The starting design was a 70-residue minibinder that laid its β-sheet across strands and loops of its target, 4-hydroxybenzoyl-CoA thioesterase from Hyphomicrobiales.

Target sequence: MSVQPLTTYVGVAHPWMCDTMGHMNVRHYAAIFDDASFQLLGHIVGPEAQSETGRGWADVRSEVEYKHETEAGALITIRSRVIKLGRSSVTFEQIMSGTLDGIVHAVNRTTTVRFDLEARAAIALEPDARARAEALLSSNEPARADQSA

Starting design: SKYDVIIGVVKDGDRRVVFVYRADAPAGANPNFFITRDGDKYQVVDAVTAKIHAFDTFDDALRMAAEALR

In silico complex, binder last:
């Protein structure tokens, strides 16, 4: 049984986010993915730990694929999953899709590291955070291929 | 008006998205629901889960959202 991804953003592509052709600019994809990552990581650390000062996350790598233009006024949804866990790191995937039609617009993959801000060093994921991240770890099944059989 | 919620609207040409907020939402809060027309139905989208419910009229869509926010 594969784990269901977490819905981490639902919103609209506001007209002011779009160029003169009515397509959302790449800087807004980045901002929306960042908002979605904050929701995902907040879920992982839990509400009490999320409010705690002195700890954070340090992004190490981010990759974005743009697959379909996002038109002004479109509703979009991001669903997030964990695709790899290390001792201190989480690699997550976020798929932005049209909320009504399911068409994939963009995919973000980011590796981030649990970080102690005072020590300026990576630290192990807290046990509760690891458990929540493991609950979001996908079955390693890739996106469903066409099942033409 | 009929329901104890706050409403915002984003327009682009003929496309409209209605934002529905709890009546006690603080400034800058995210909407709780979106309502938009798709074909001849009004689609209510849960802003947390992305679950969608379709209604024949805007008033029924808004009622569902408002009742969920009590």
């Amino acid at each position: 049984m594969s784990v269901q991804p977490l819905t981490t953003y639902v919103g609209v592509a506001h007209p002011w986010m779009c160029d003169t052709m009515g397509h959302m600019n790449v800087r807004h994809y980045a901002a929306i993915f960042d908002d979605a990552s904050f929701q995902l990581l907040g879920h992982i650390v839990g509400p009490e730990a999320q409010s705690e000062t002195g700890r954070g996350w340090a992004d190490v790598r981010s990759e974005v694929e743009y697959k379909h233009e996002t038109e002004a006024g479109a509703l979009i949804t991001i669903r997030s999953r964990v695709i790899k866990l290390g001792r201190s790191s989480v690699t997550f995937e976020q798929i932005m899709s049209g909320t009504l039609d399911g068409i994939v617009h963009a995919v973000n993959r980011t590796t981030t590291v649990r970080f102690d801000l005072e020590a300026r060093a990576a630290i192990a994921l807290e046990p509760d955070a690891r458990a929540r991240a493991e609950a979001l770890l996908s079955s390693n099944e890739p996106a469903r291929a066409d099942q033409s059989a | 008006s009929k329901y104890d919620v706050i409403i915002g609207v984003v327009k682009d040409g003929d496309r409209r998205v209605v934002f529905v907020y709890r009546a006690d939402a603080p400034a800058g809060a995210n909407p709780n629901f979106f309502i938009t027309r798709d074909g001849d139905k009004y689609q209510v989208v849960d802003a947390v889960t992305a679950k969608i419910h379709a209604f024949d009229t805007f008033d029924d869509a808004l009622r569902m959202a408002a009742e969920a926010l009590r």

All structures here were modeled, and every effect on binding is a prediction, not a measurement.

Binder F34, on strand 3, rested on target V10, G11 and L75, with binder F19 against target V12 and H14. Binder V10 and D12 met the target's helical P15, and binder R15 hydrogen-bonded to the backbone of target A72. Binder D38, Q43, V45 and I52 covered the target's T99–L100 loop, while binder A50 sat against target T77.

The first entry was V48->R, and its predicted verdict was a roughly equivalent binder. Valine and arginine alike only grazed target T7, which suggests that this binder loop position contributed little. The starting design remained the parent, the best design so far and the base for further substitutions.

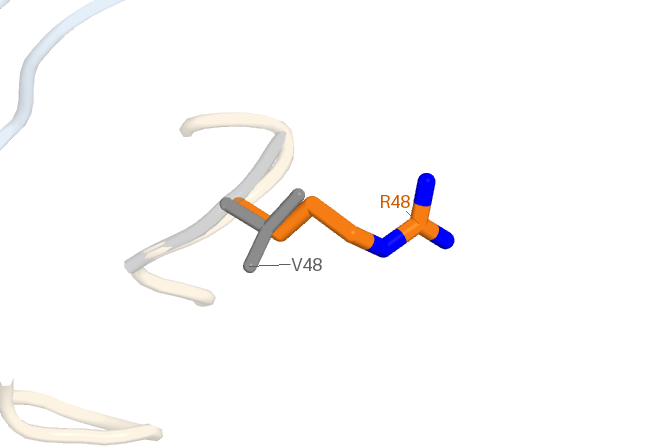
V48->R, with the old side chain gray and the new one orange; target residues, blue in close-ups, are too distant to appear here. Here and below, any dashes link polar atoms that lie close in one sampled model; the text follows the consensus of the predictions, so the two can differ.

It seemed from the model that R15->F left affinity for the target far lower. On strand 2, arginine had hydrogen-bonded to the backbone of target A72 and lain against G73, whereas the variant could not be placed reliably. A phenyl ring cannot donate that bond, a likely reason for the loss.

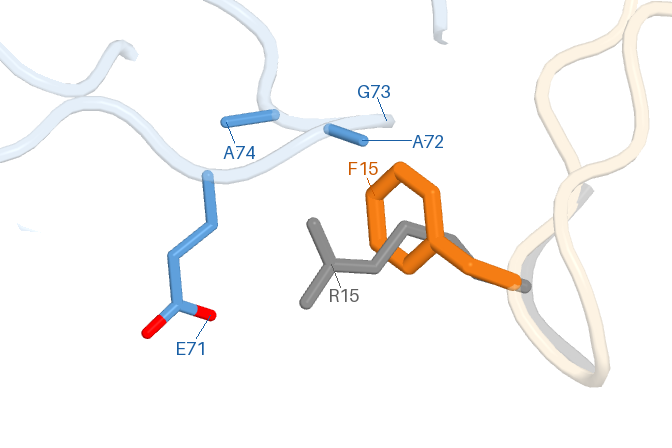
R15->F overlaid on the parent's pose, beside target E71, A72, G73 and A74.

If edited by F34->D, the binder was expected to hold the target far less strongly. The ring had covered target V10, G11 and L75, and with aspartate no convincing complex emerged. Burying a short, charged side chain on that nonpolar patch would probably be costly.

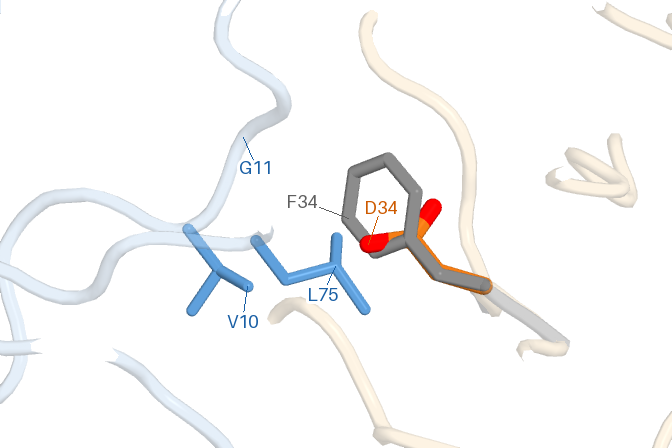
F34->D overlaid on the parent's pose, beside target V10, G11 and L75.

The F34->N/A50->S variant showed far poorer predicted binding. Polar groups replaced both the ring and the methyl that had touched target T77, and the binder's placement became uncertain. Losing the ring may have sufficed, but the two effects were not separated.

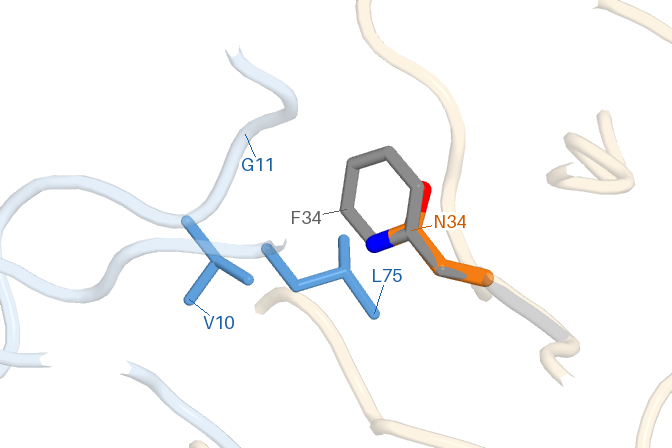
F34->N overlaid on the parent's pose, near target V10, G11 and L75.

Model output for D12->A was greatly improved binding to the target. Aspartate on strand 1 had touched target P15 and A72, while alanine kept only A72. The gain therefore plausibly came from removing a carboxylate from nonpolar neighbors that offered it no compensating charge. This design became the parent.

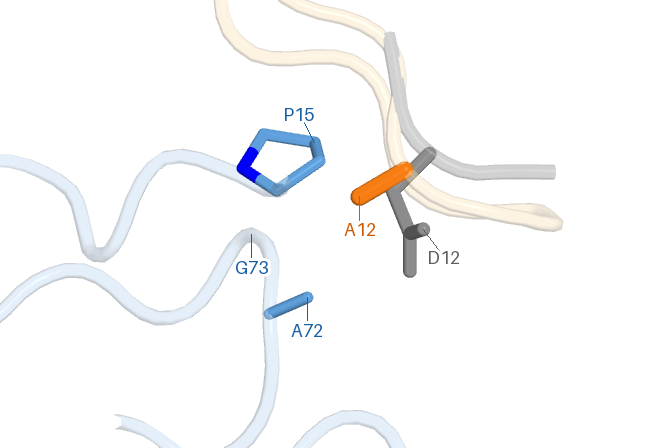
D12->A beside target P15, A72 and G73.

The entry for Q43->K/K51->E carried a predicted verdict of improved binding. Lysine on strand 4 leaned on target L100 as glutamine had, and binder position 51 made no lasting target contact in either form. The contacts did not explain the gain or assign it to either substitution, and both were carried into the new parent.

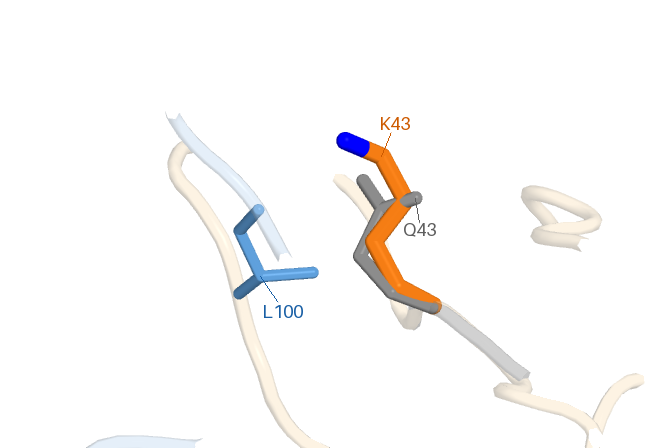
Q43->K beside target L100.

It appeared that A47->L left predicted affinity far lower. This loop alanine had only brushed target V10, yet the leucine design found no dependable position on the target. The loop may have lacked room for a larger side chain.

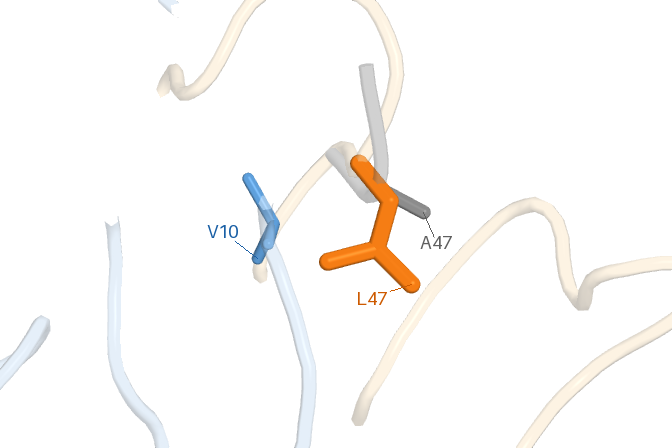
A47->L overlaid on the parent's pose, beside target V10.

With its own V10->N substitution, the binder was predicted to bind far less strongly. Valine on strand 1 had rested on target P15, and asparagine instead hydrogen-bonded to target H14. The new bond apparently did not repay the lost nonpolar contact and the cost of taking an amide out of water.

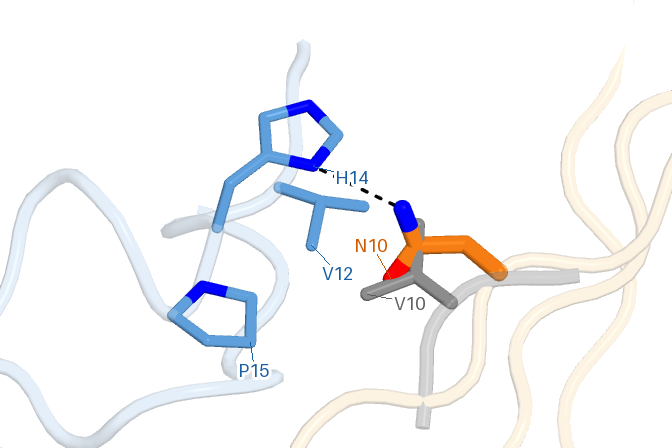
Binder V10->N beside target V12, H14 and P15.

The F34->Y variant showed essentially unchanged binding in the model. Tyrosine kept the ring against target V10, G11 and L75 and added a hydrogen bond to the backbone of target V10. The ring seemed to matter, with no clear net gain from the hydroxyl, and the parent kept phenylalanine.

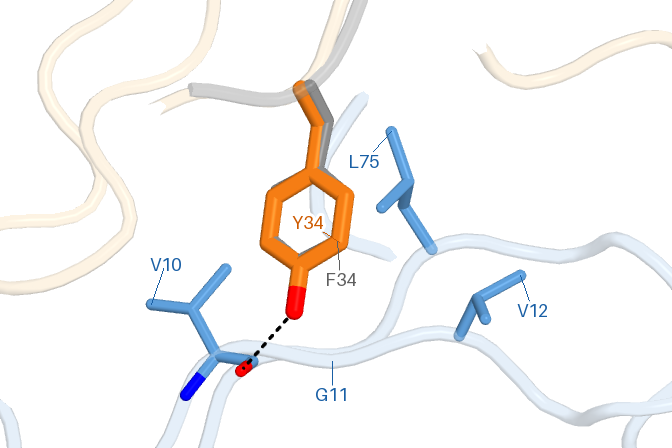
F34->Y beside target V10, G11, V12 and L75.

For F19->H/F34->I, the model returned greatly impaired binding. Histidine only skimmed target V12 and H14, where phenylalanine had sat closely, and isoleucine kept target L75 but lost V10 and G11. Binder V10 also came away from target P15. Nonpolar contact thinned at several places, and this design alone could not apportion the blame.

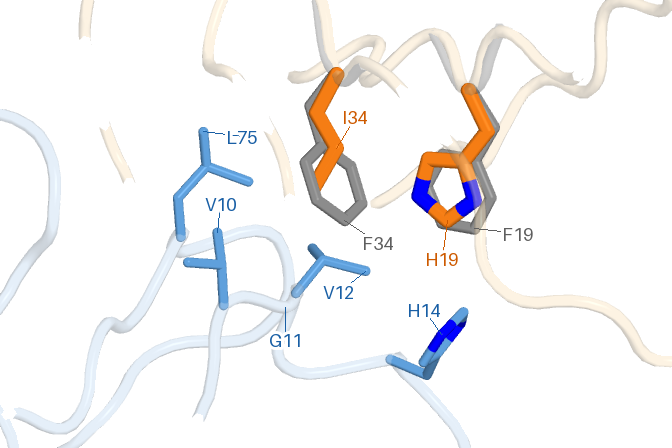
F19->H/F34->I beside target V10, G11, V12, H14 and L75.

The entry for F34->T/A47->V received a computed verdict of greatly impaired binding. Both original side chains had reached target V10, the alanine only lightly, and the variant had no trustworthy bound arrangement. Threonine may have covered too little of the nonpolar patch, valine may have crowded the binder loop, or both.

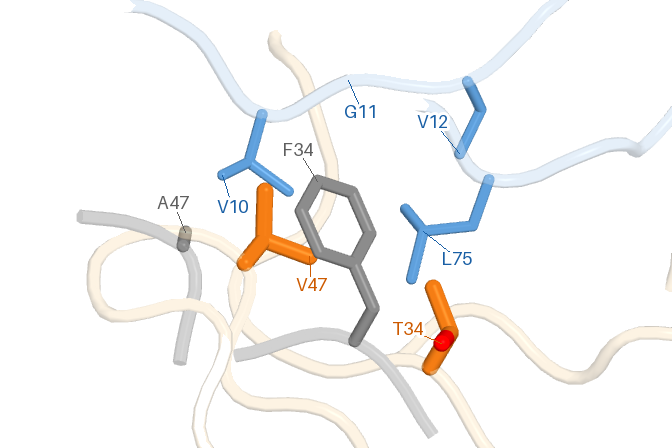
F34->T/A47->V beside target V10, G11, V12 and L75.

By the model's account, I52->D left affinity far lower. Isoleucine on strand 5 had pressed against target T99, and the aspartate design could not be positioned with confidence. Trading a branched hydrocarbon for a charge likely undid the contact with this target loop.

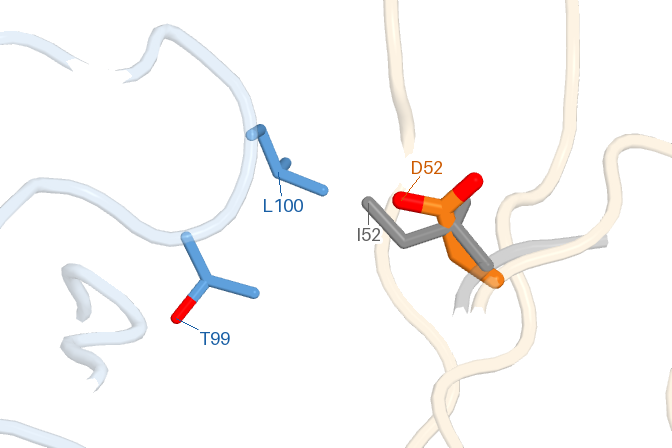
I52->D overlaid on the parent's pose, beside target T99 and L100.

If edited by F19->M, the binder was expected to bind more strongly. Methionine on strand 2 kept target H14 but gave up target V12. Meanwhile binder V10 gained target V12 and H14, and binder F34 also reached target V12. The slimmer, flexible side chain may have let its neighbors settle closer. This design became the parent.

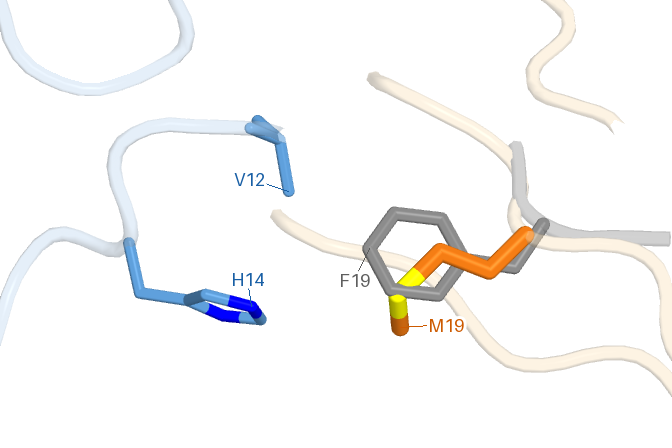
F19->M beside target V12 and H14.

The R15->H/M19->N variant showed poorer predicted binding. In this parent, arginine formed a salt bridge with target E71 as well as holding A72 and G73, whereas the shorter histidine made only glancing contact with the latter two. Asparagine lost methionine's hold on target H14, and binder F34 slipped off target V12. Either substitution could have contributed.

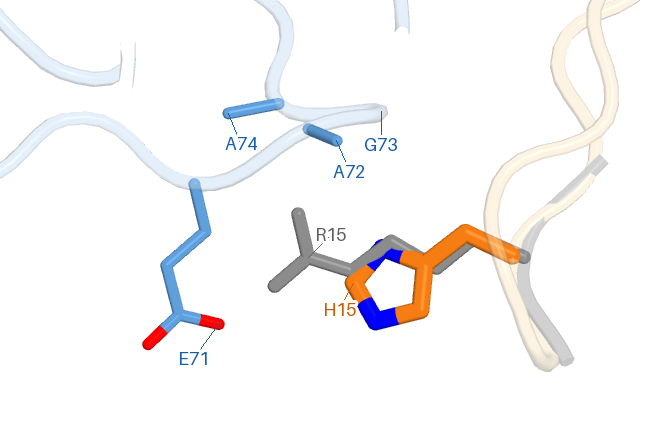
R15->H beside target E71, A72, G73 and A74.

Model output for A47->R/A50->V was greatly impaired binding. Arginine, like alanine, scarcely reached target V10, while valine met target T7 and V10 instead of T77. Binder I52 gained target L100, but binder T36 lost target L75. Added bulk at one or both positions may have shifted the sheet.

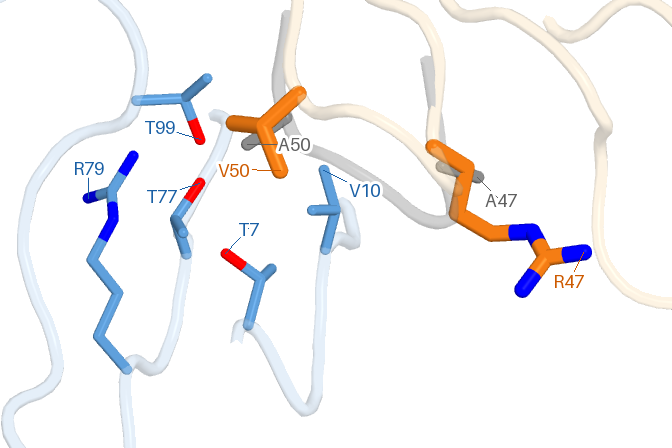
A47->R/A50->V near target T7, V10, T77, R79 and T99.

For the F34->L entry, the predicted verdict was an impaired binder. Leucine retained target V10, G11 and L75 but not V12, and binder A50 parted from target T77. A nonpolar side chain apparently did only part of the job without the ring's breadth.

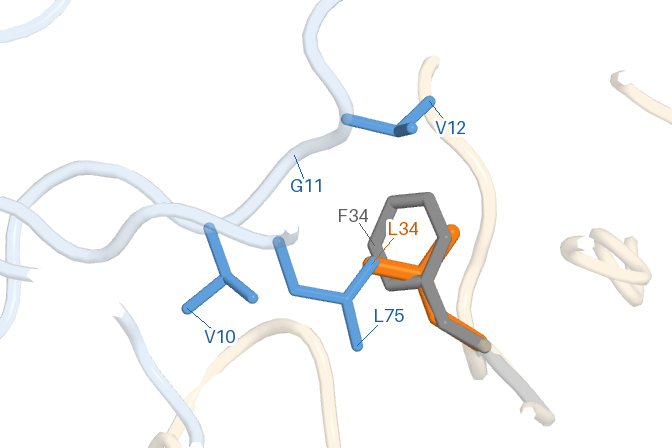
F34->L beside target V10, G11, V12 and L75.

It seemed that D38->P/A50->E left computed affinity far lower. Proline touched target L100 as aspartate had. Glutamate exchanged target T77 for a hydrogen bond to target T7 and a salt bridge with target R79, but binder V17 and T36 lost target L75, and binder K43 lost target L100. Proline may have distorted strand 3, or glutamate may have displaced the sheet.

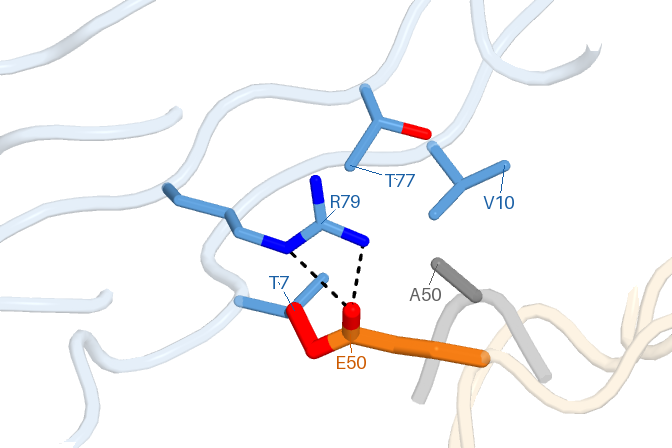
A50->E beside target T7, V10, T77 and R79.

Edited by F34->I alone, the binder was predicted to bind far less strongly. Isoleucine kept target V10, G11 and L75, but both it and binder V10 lost target V12. Leucine had touched the same residues with a smaller penalty, so branching close to the backbone may have made the fit worse.

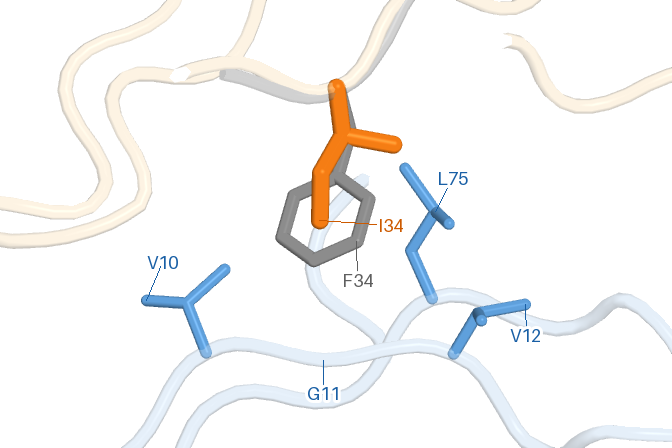
F34->I beside target V10, G11, V12 and L75.

The best design overall carried D12->A/F19->M/Q43->K/K51->E. It had a confidently modeled interface and was predicted to bind far better than the starting design.

Best design: SKYDVIIGVVKAGDRRVVMVYRADAPAGANPNFFITRDGDKYKVVDAVTAEIHAFDTFDDALRMAAEALR

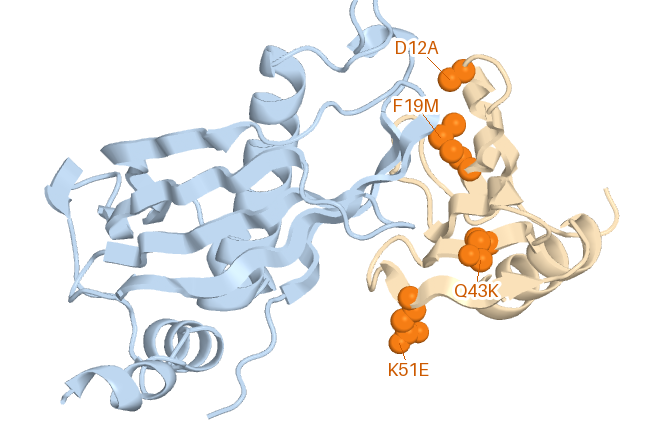
The whole final complex, with the target pale blue, the binder pale orange and side chains that differ from the start as orange spheres.

The predictions favored a close-fitting, largely nonpolar sheet. Binder position 34 did best with an aromatic ring, phenylalanine or tyrosine, over the target patch around V10, G11 and L75. Binder position 10 favored valine near target P15, position 12 alanine over aspartate beside target A72, position 19 methionine over phenylalanine against target H14, and position 52 isoleucine against target T99. The favored polar anchor was binder R15, which reached both target E71 and the A72 backbone. Binder K43 and E51 were favored as a pair, and position 48 tolerated arginine.

The predictions argued against aspartate on the nonpolar contacts, and against trading those contacts for a new hydrogen bond or salt bridge. They also favored keeping binder A47 and A50 small, although position 50 was only ever changed alongside another substitution.